# Stepwise mutation of a minibinder against ribosomal protein uS9

Target, small ribosomal subunit protein uS9: MERIHATGRRKKSIARLFISKGKSEININSKSFEEYFPTAVSQFKLLQPLNLTNNLDQYSININVVGGGVNGQVEAIRLALAKALCVLNEENRKILKPDGLLTRDSRNVERKKYGRKKARKKFQFSKR

Starting binder, 84 residues: DEEEEDQKLVEEFASFLLKTMFRVIKHAKKNKGKIPKKTIRRLQREFKIMYEKLKEKLGDNPEKIEEVRQFFTQFIEILEKLAQ

Structure prediction before any mutation:
Amino acid sequence: MERIHATGRRKKSIARLFISKGKSEININSKSFEEYFPTAVSQFKLLQPLNLTNNLDQYSININVVGGGVNGQVEAIRLALAKALCVLNEENRKILKPDGLLTRDSRNVERKKYGRKKARKKFQFSKR
Amino acid sequence: DEEEEDQKLVEEFASFLLKTMFRVIKHAKKNKGKIPKKTIRRLQREFKIMYEKLKEKLGDNPEKIEEVRQFFTQFIEILEKLAQ
Repeated sequence: MERIHATGRRKKSIARLFISKGKSEININSKSFEEYFPTAVSQFKLLQPLNLTNNLDQYSININVVGGGVNGQVEAIRLALAKALCVLNEENRKILKPDGLLTRDSRNVERKKYGRKKARKKFQFSKR
Repeated sequence: DEEEEDQKLVEEFASFLLKTMFRVIKHAKKNKGKIPKKTIRRLQREFKIMYEKLKEKLGDNPEKIEEVRQFFTQFIEILEKLAQ
């Protein structure tokens, strides 16, 4: 029974992930992933690598995550999961790489943060 | 505030995607992993309409628009793989 181990880091968050064959489940810090991350956005982000590679409901996945906030933790786990899926089947890299799931590059996020913040304030006042 | 309203809109969209995705995958398992192409095309069209309206409501929030685009694109890809 082979167990695959991967890690992912995002901001202050560090995730360690183990995938093995067995009963389909996803546990985070000894809780189900729905209990640990109750929002649909977090759950969908977490599941992205599995959904894109059609591996949902096929593996026993156990995750230990520390540090950072919810968004950082979700992204660290997502990265770790994407890496593990590439170890399972290198062909998954072709699927996961174009969507940026194999990188921790935050440049897109920083560019968005400098956007229309000032315009939004004035827009809210004058248009509505 | 505006960021919270945008997050609520994204959360609602993600919730619809998540629920539909699980339902479609469950039904596909009963049908040898496939779903009639007509059903897939209808779902893709319905979610494209929701996606376009959501982008309009998010306005000048490029971070949320990109996040929604990624959710929508992945959902469309999953549906395409399940089509007969």

The site is a largely helical face of uS9. It includes the nonpolar residues Ala40, Val41, Phe44, Leu47, Leu52, Leu56 and Ile95, the polar Thr39, Gln43, Gln48, Asn51 and Asn54, and the charged Lys45, Asp57, Asp99 and Arg120. The binder meets it with helices 1 and 3.

All structures and outcomes here are computed predictions, with no affinity measurements behind them. Every mutation is in the binder, and each mutant is built on and compared with the best design so far.

## 1. p.Ala14Met + p.Glu67Met + p.Gln74Ser

In helix 1, Ala14 rests on target Ala40 and Val41. In helix 3, Glu67 forms a salt bridge with target Lys45, and Gln74 lies against target Gln48.

The mutant is inferior by the score. Met14 trades Val41 for Phe44, Ser74 touches Phe44, and Met67 has no stable partner. The lost charge pair may contribute, although no mutation is isolated.

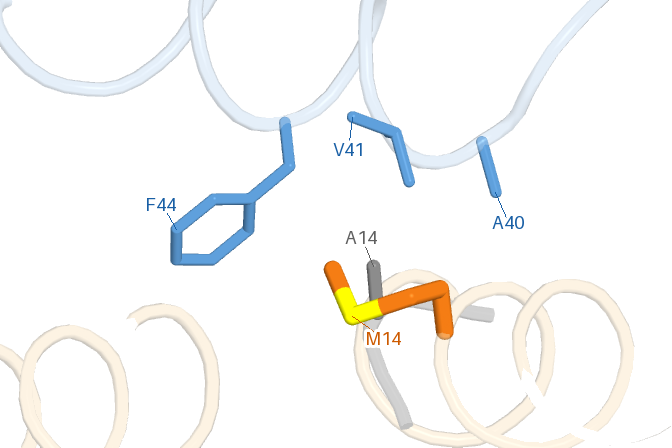
p.Ala14Met near target Ala40, Val41 and Phe44, with the old side chain gray, the new one orange and target residues blue. These views use one predicted model apiece and draw its polar contacts as dashes; some don't hold up in repeat predictions, and the text doesn't count them.

## 2. p.Phe71Met

Phe71, in helix 3, covers target Val41, Phe44 and Lys45.

By the score this mutant is superior, and Met71 is carried forward. It keeps Val41 and Phe44 but leaves Lys45, while the binder repositions and its Glu77 reaches target Leu52. A flexible side chain probably fits this nonpolar patch more easily than a rigid ring.

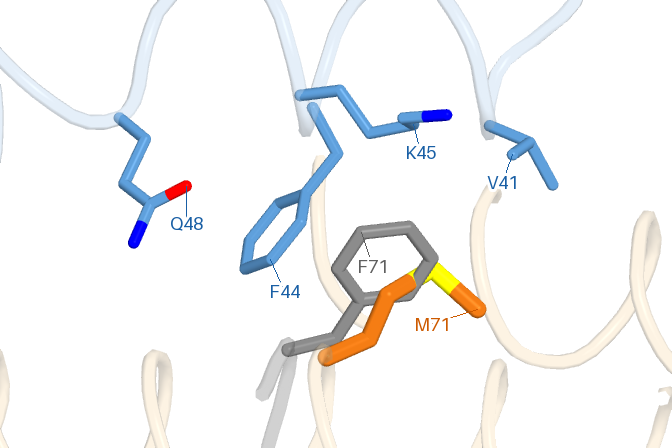
p.Phe71Met with target Val41, Phe44, Lys45 and Gln48.

## 3. p.Asp6Glu + p.Glu67Arg

Asp6, early in helix 1, pairs with target Arg120. Glu67 now only grazes target Val41.

The result is far inferior. Glu6 loses the salt bridge, Arg67 remains marginal, and in the altered pose binder Glu11 loses its hold on Val41. Either the broken pair or a new positive charge near target Lys45 could be responsible.

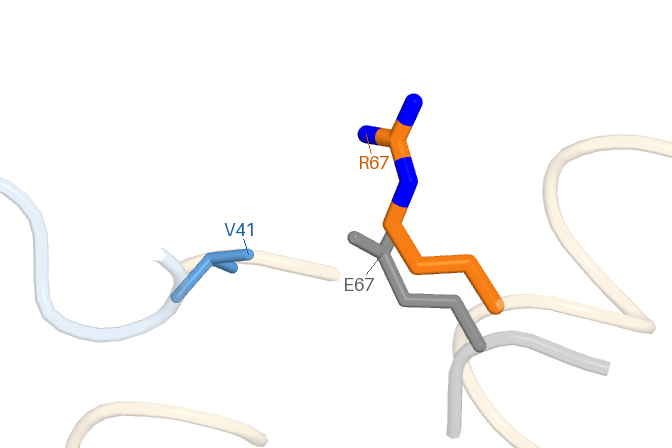
p.Glu67Arg beside target Val41.

## 4. p.Glu77Lys + p.Lys81Arg

Both helix 3 residues contact target Leu52, and Glu77 sits close to the like charge of target Asp99.

This pair proves superior by the score and is retained. The pose adjusts, Lys77 forms a salt bridge with Asp99, and Arg81 lies against target Ile95. Turning repulsion into attraction is a plausible reason, though the two mutations share the credit.

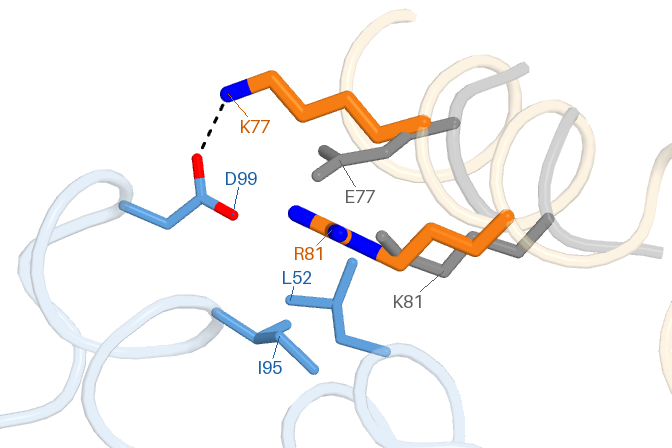
p.Glu77Lys + p.Lys81Arg with target Leu52, Ile95 and Asp99.

## 5. p.Glu11Asp + p.Gln74Asn + p.Arg81Lys

Glu11, in helix 1, contacts target Thr39 and Ala40 and hydrogen-bonds to the Ala40 backbone. Gln74 touches target Phe44 and hydrogen-bonds to target Gln48, while Arg81 rests on target Ile95.

The score rates the mutant far inferior. Asp11 and Asn74, each one methylene shorter, lose their hydrogen bonds, presumably for lack of reach. Lys81 contacts target Leu52 and Ile95.

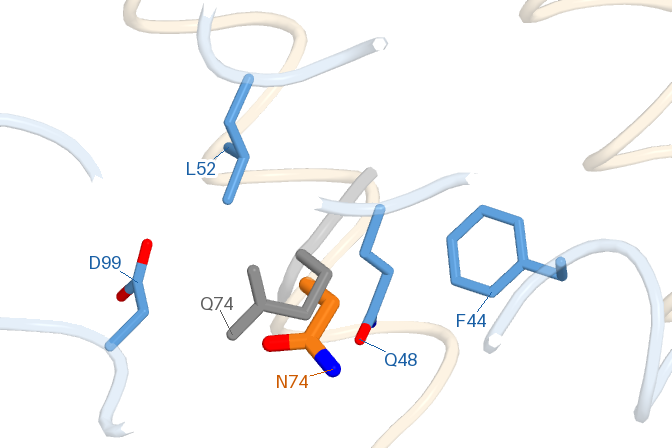
p.Gln74Asn with target Phe44, Gln48, Leu52 and Asp99.

## 6. p.Glu11Trp + p.Glu67Asp + p.Gln74Asn

Glu11 and Gln74 hydrogen-bond to target Ala40 and Gln48, respectively, and Glu67 pairs with target Lys45.

This combination is far inferior, and the prediction yields no reliable binding mode. New contacts therefore cannot be assigned, but disturbing three polar interactions at once may be too much.

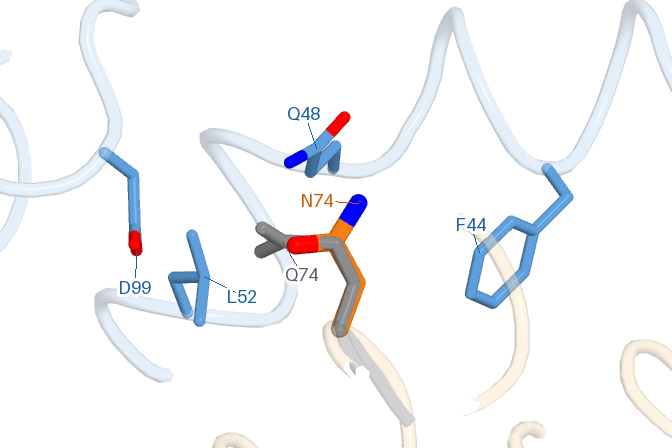
p.Gln74Asn, overlaid on the earlier pose, with target Phe44, Gln48, Leu52 and Asp99.

## 7. p.Thr73Arg

Thr73, in helix 3, has no persistent contact with the target.

The score is essentially unchanged, and Thr73 stays. Arg73 finds no partner either, which suggests a position outside the interface.

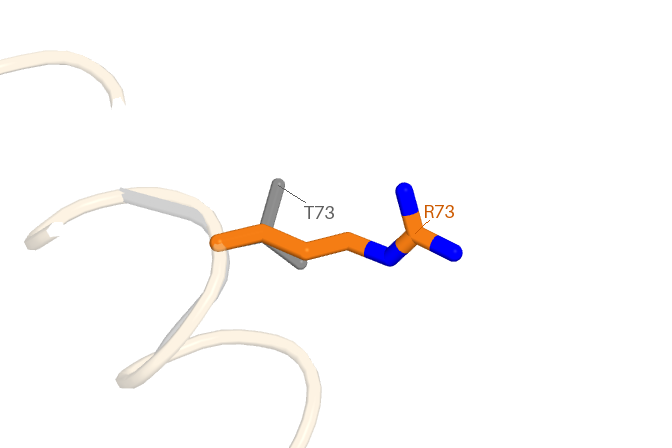
p.Thr73Arg, with the old binder overlaid on the new pose and no target residue near enough to draw.

## 8. p.Lys77Tyr + p.Ile78Lys

Lys77 pairs with target Asp99, and its neighbor Ile78 lies on target Asn51 and Leu52.

An inferior design results. Tyr77 moves to Leu52, while Lys78 hydrogen-bonds to the Asn51 backbone and to target Asn54. These bonds apparently fail to offset the losses, which include the Asp99 salt bridge.

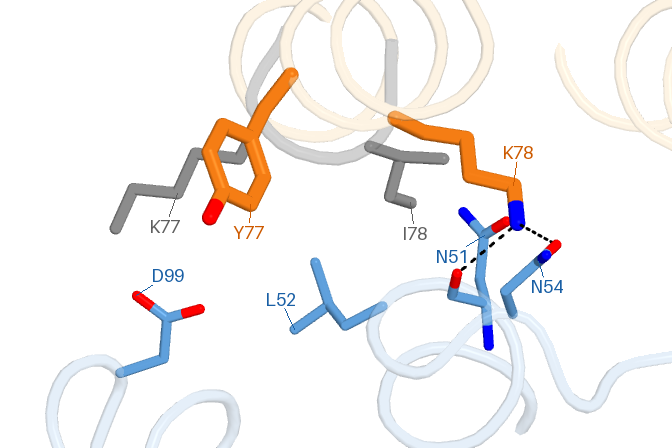
p.Lys77Tyr + p.Ile78Lys with target Asn51, Leu52, Asn54 and Asp99.

## 9. p.Met21Phe

Met21, in helix 1, touches target Phe44 and Asn51.

Alone, this mutation is far inferior by the score. Phe21 contacts Asn51 and target Leu56, while binder Ile25 and Lys29 both lose Leu56. The ring probably crowds its neighbors where methionine can bend.

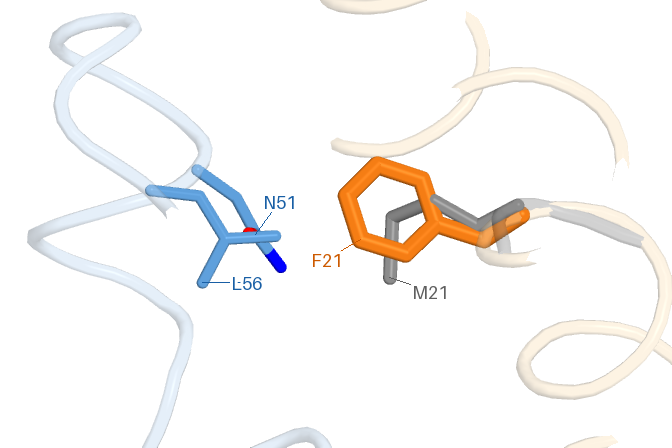
p.Met21Phe near target Asn51 and Leu56, with the old binder overlaid on the new pose.

## 10. p.Lys77Arg

Lys77 lies against target Asp99 and forms a salt bridge with it.

The two designs are about level, so Lys77 remains. Arg77 makes the same interactions, implying that charge matters more here than the shape of the group carrying it.

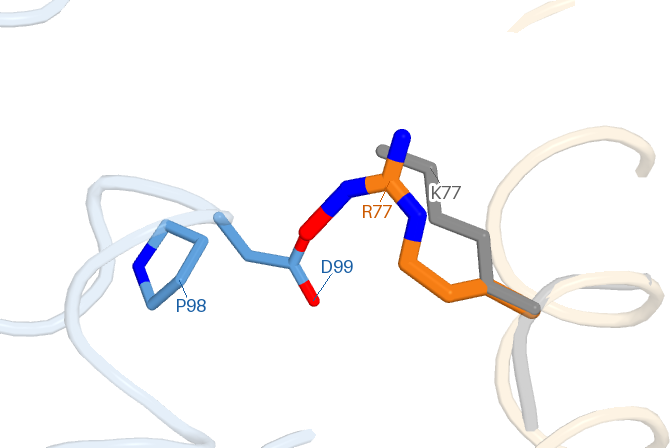
p.Lys77Arg near target Pro98 and Asp99, with the old binder overlaid on the new pose.

## 11. p.Glu11Asp + p.Gln74Asn

Glu11 bonds to the backbone of target Ala40, and Gln74 to target Gln48.

By the score, the pair is inferior. Both hydrogen bonds disappear again, and Asp11 only brushes the target. Mutant 5 differs solely by p.Arg81Lys and falls further, suggesting that arginine suits position 81 better than lysine in this background.

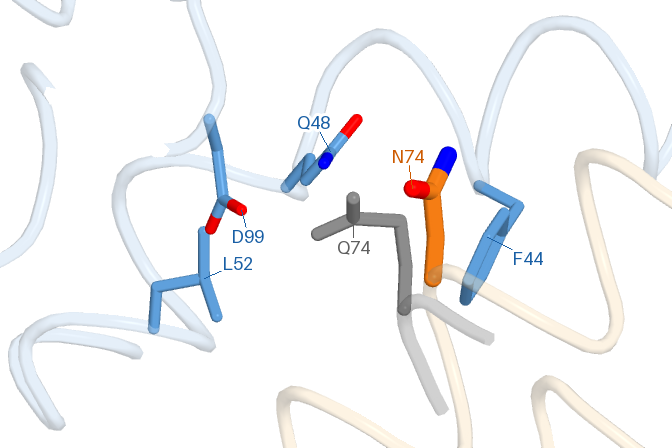
p.Gln74Asn beside target Phe44, Gln48, Leu52 and Asp99.

## 12. p.Glu11Leu + p.Lys29Arg + p.Arg81Trp

Glu11 bonds to target Ala40, and Arg81 touches target Ile95. Lys29, in helix 1, pairs with target Asp57 and hydrogen-bonds to the backbone of target Leu56.

The mutant comes out far inferior. In a displaced pose, Leu11 touches target Val41, Arg29 makes only glancing contacts, and Trp81 spreads over target Thr53, Asn54 and Ile95. The added nonpolar surface seems a poor substitute for the polar links lost along helix 1.

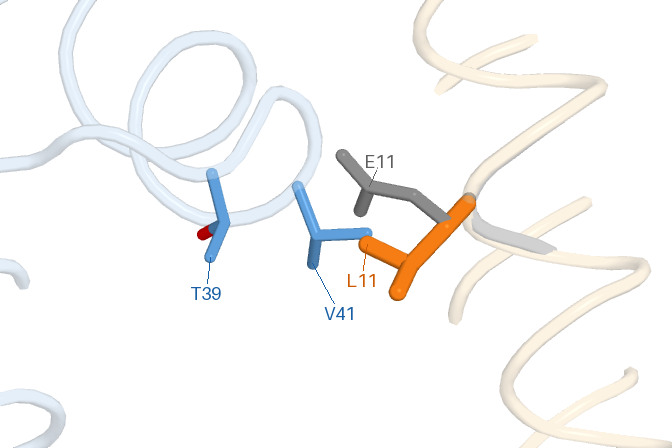
p.Glu11Leu near target Thr39 and Val41, with the old binder overlaid on the new pose.

## 13. p.Ala14Val + p.Gln70Thr + p.Met71Phe

Ala14 sits on target Ala40 and Val41, and Met71 on target Val41 and Phe44. Gln70, in helix 3, has no lasting partner.

The score marks this mutant as inferior. Val14 adds Phe44, Phe71 regains target Lys45, and Thr70 stays unengaged. The result agrees with the preference for Met71 in mutant 2, although extra bulk at position 14 may also count.

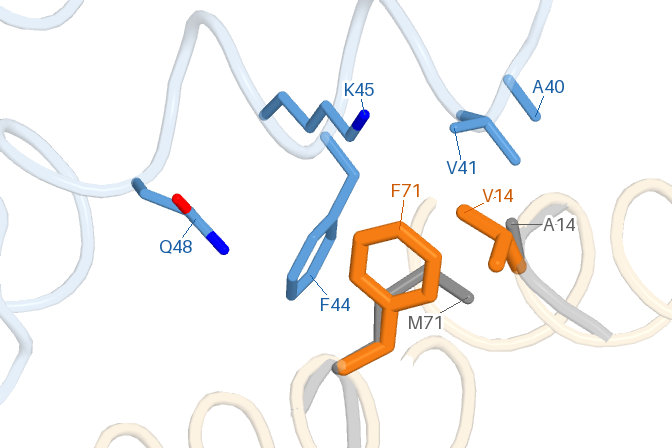
p.Ala14Val + p.Met71Phe near target Ala40, Val41, Phe44, Lys45 and Gln48, with the old binder overlaid on the new pose.

## 14. p.Ile25Phe + p.Gln74Ser + p.Ile78Thr

Ile25, in helix 1, contacts target Asn51 and Leu56. Gln74 engages target Phe44 and Gln48, and Ile78 touches target Asn51 and Leu52.

The mutant is superior by the score and becomes the best design so far. Phe25 extends to target Asn54, Ser74 keeps only Phe44, and Thr78 keeps only Asn51. As the binder resettles, its Leu17 gains Phe44 and its Met21 leaves it.

A larger residue on helix 1 with smaller ones on helix 3 may seat the binder better, but their contributions are not separated. The Gln48 hydrogen bond is evidently dispensable here.

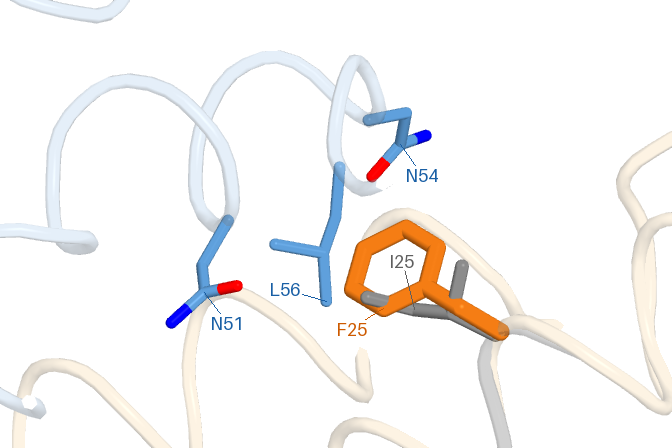
p.Ile25Phe near target Asn51, Asn54 and Leu56, with the old binder overlaid on the new pose.

## 15. p.Glu63Asp + p.Arg81Phe

Glu63, in helix 3, makes no regular target contact. Arg81 rests on target Ile95 and now hydrogen-bonds to the backbone of target Leu52.

This design is inferior by the score. Asp63 remains free, and Phe81 touches Leu52 and Ile95 but cannot donate a hydrogen bond, which is the likelier cause.

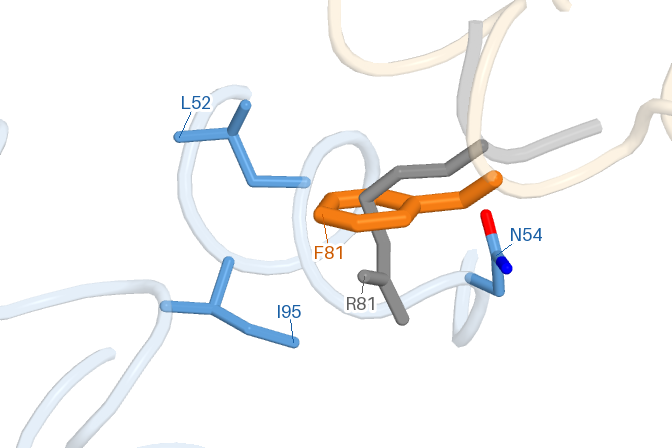
p.Arg81Phe with target Leu52, Asn54 and Ile95.

## 16. p.Glu3Pro + p.Val10Thr + p.Glu67His

In helix 1, Glu3 has no steady partner and Val10 skims target Val41. Glu67 forms its salt bridge with target Lys45.

The outcome is inferior. The pose moves, Pro3 and Thr10 remain peripheral, and His67 hardly reaches Lys45. Losing the charge pair is a reasonable explanation, though proline may also disturb the helix.

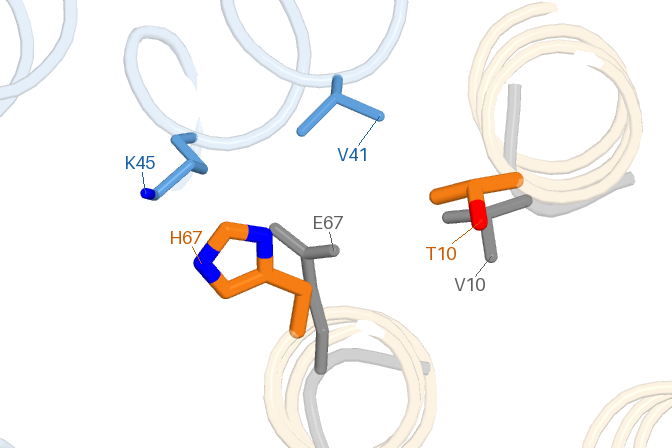
p.Val10Thr + p.Glu67His with target Val41 and Lys45.

## Final design and target preferences

The overall best is mutant 14: DEEEEDQKLVEEFASFLLKTMFRVFKHAKKNKGKIPKKTIRRLQREFKIMYEKLKEKLGDNPEKIEEVRQMFTSFIKTLERLAQ

It carries p.Ile25Phe + p.Phe71Met + p.Gln74Ser + p.Lys77Glu's reverse (p.Glu77Lys) + p.Ile78Thr + p.Lys81Arg. It is far superior to the starting binder by the score, and its interface is predicted with confidence.

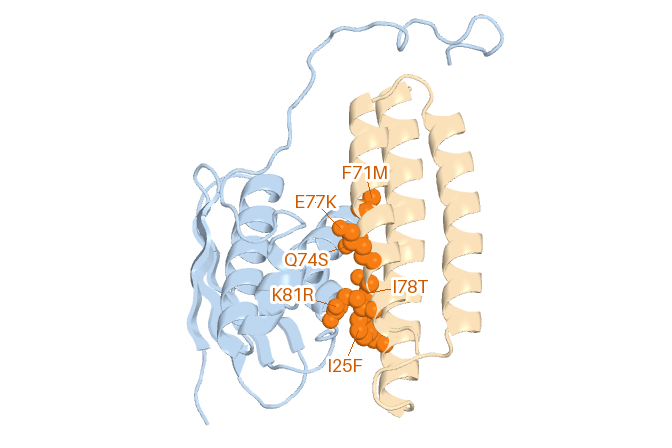
The final complex, with the target pale blue, the binder pale orange and side chains that differ from the start as orange spheres.

The predictions favor a nonpolar center, with binder Ala14, Leu17, Leu18 and Met71 covering target Ala40, Val41 and Phe44. Binder Met21, Phe22 and Phe25 continue it across target Leu47, Asn51 and Leu56. Methionine is preferred to phenylalanine at 21 and 71, while Phe25 is favored in combination with small Ser74 and Thr78.

Around this center, the predictions favor complementary charges: binder Lys29 for target Asp57, Glu67 for target Lys45, and lysine or arginine at 77 for target Asp99. Binder Asp60, in a loop, also pairs with target Arg120. Binder Glu11 bonds to the target backbone at Ala40 and Val41, and binder Arg81 does so at Leu52.

The predictions argue against a ring at 21 or an acid facing target Asp99. Replacing Glu11, Glu67 or Arg81, or enlarging Ala14, also appears best avoided, although these changes occur only alongside other mutations.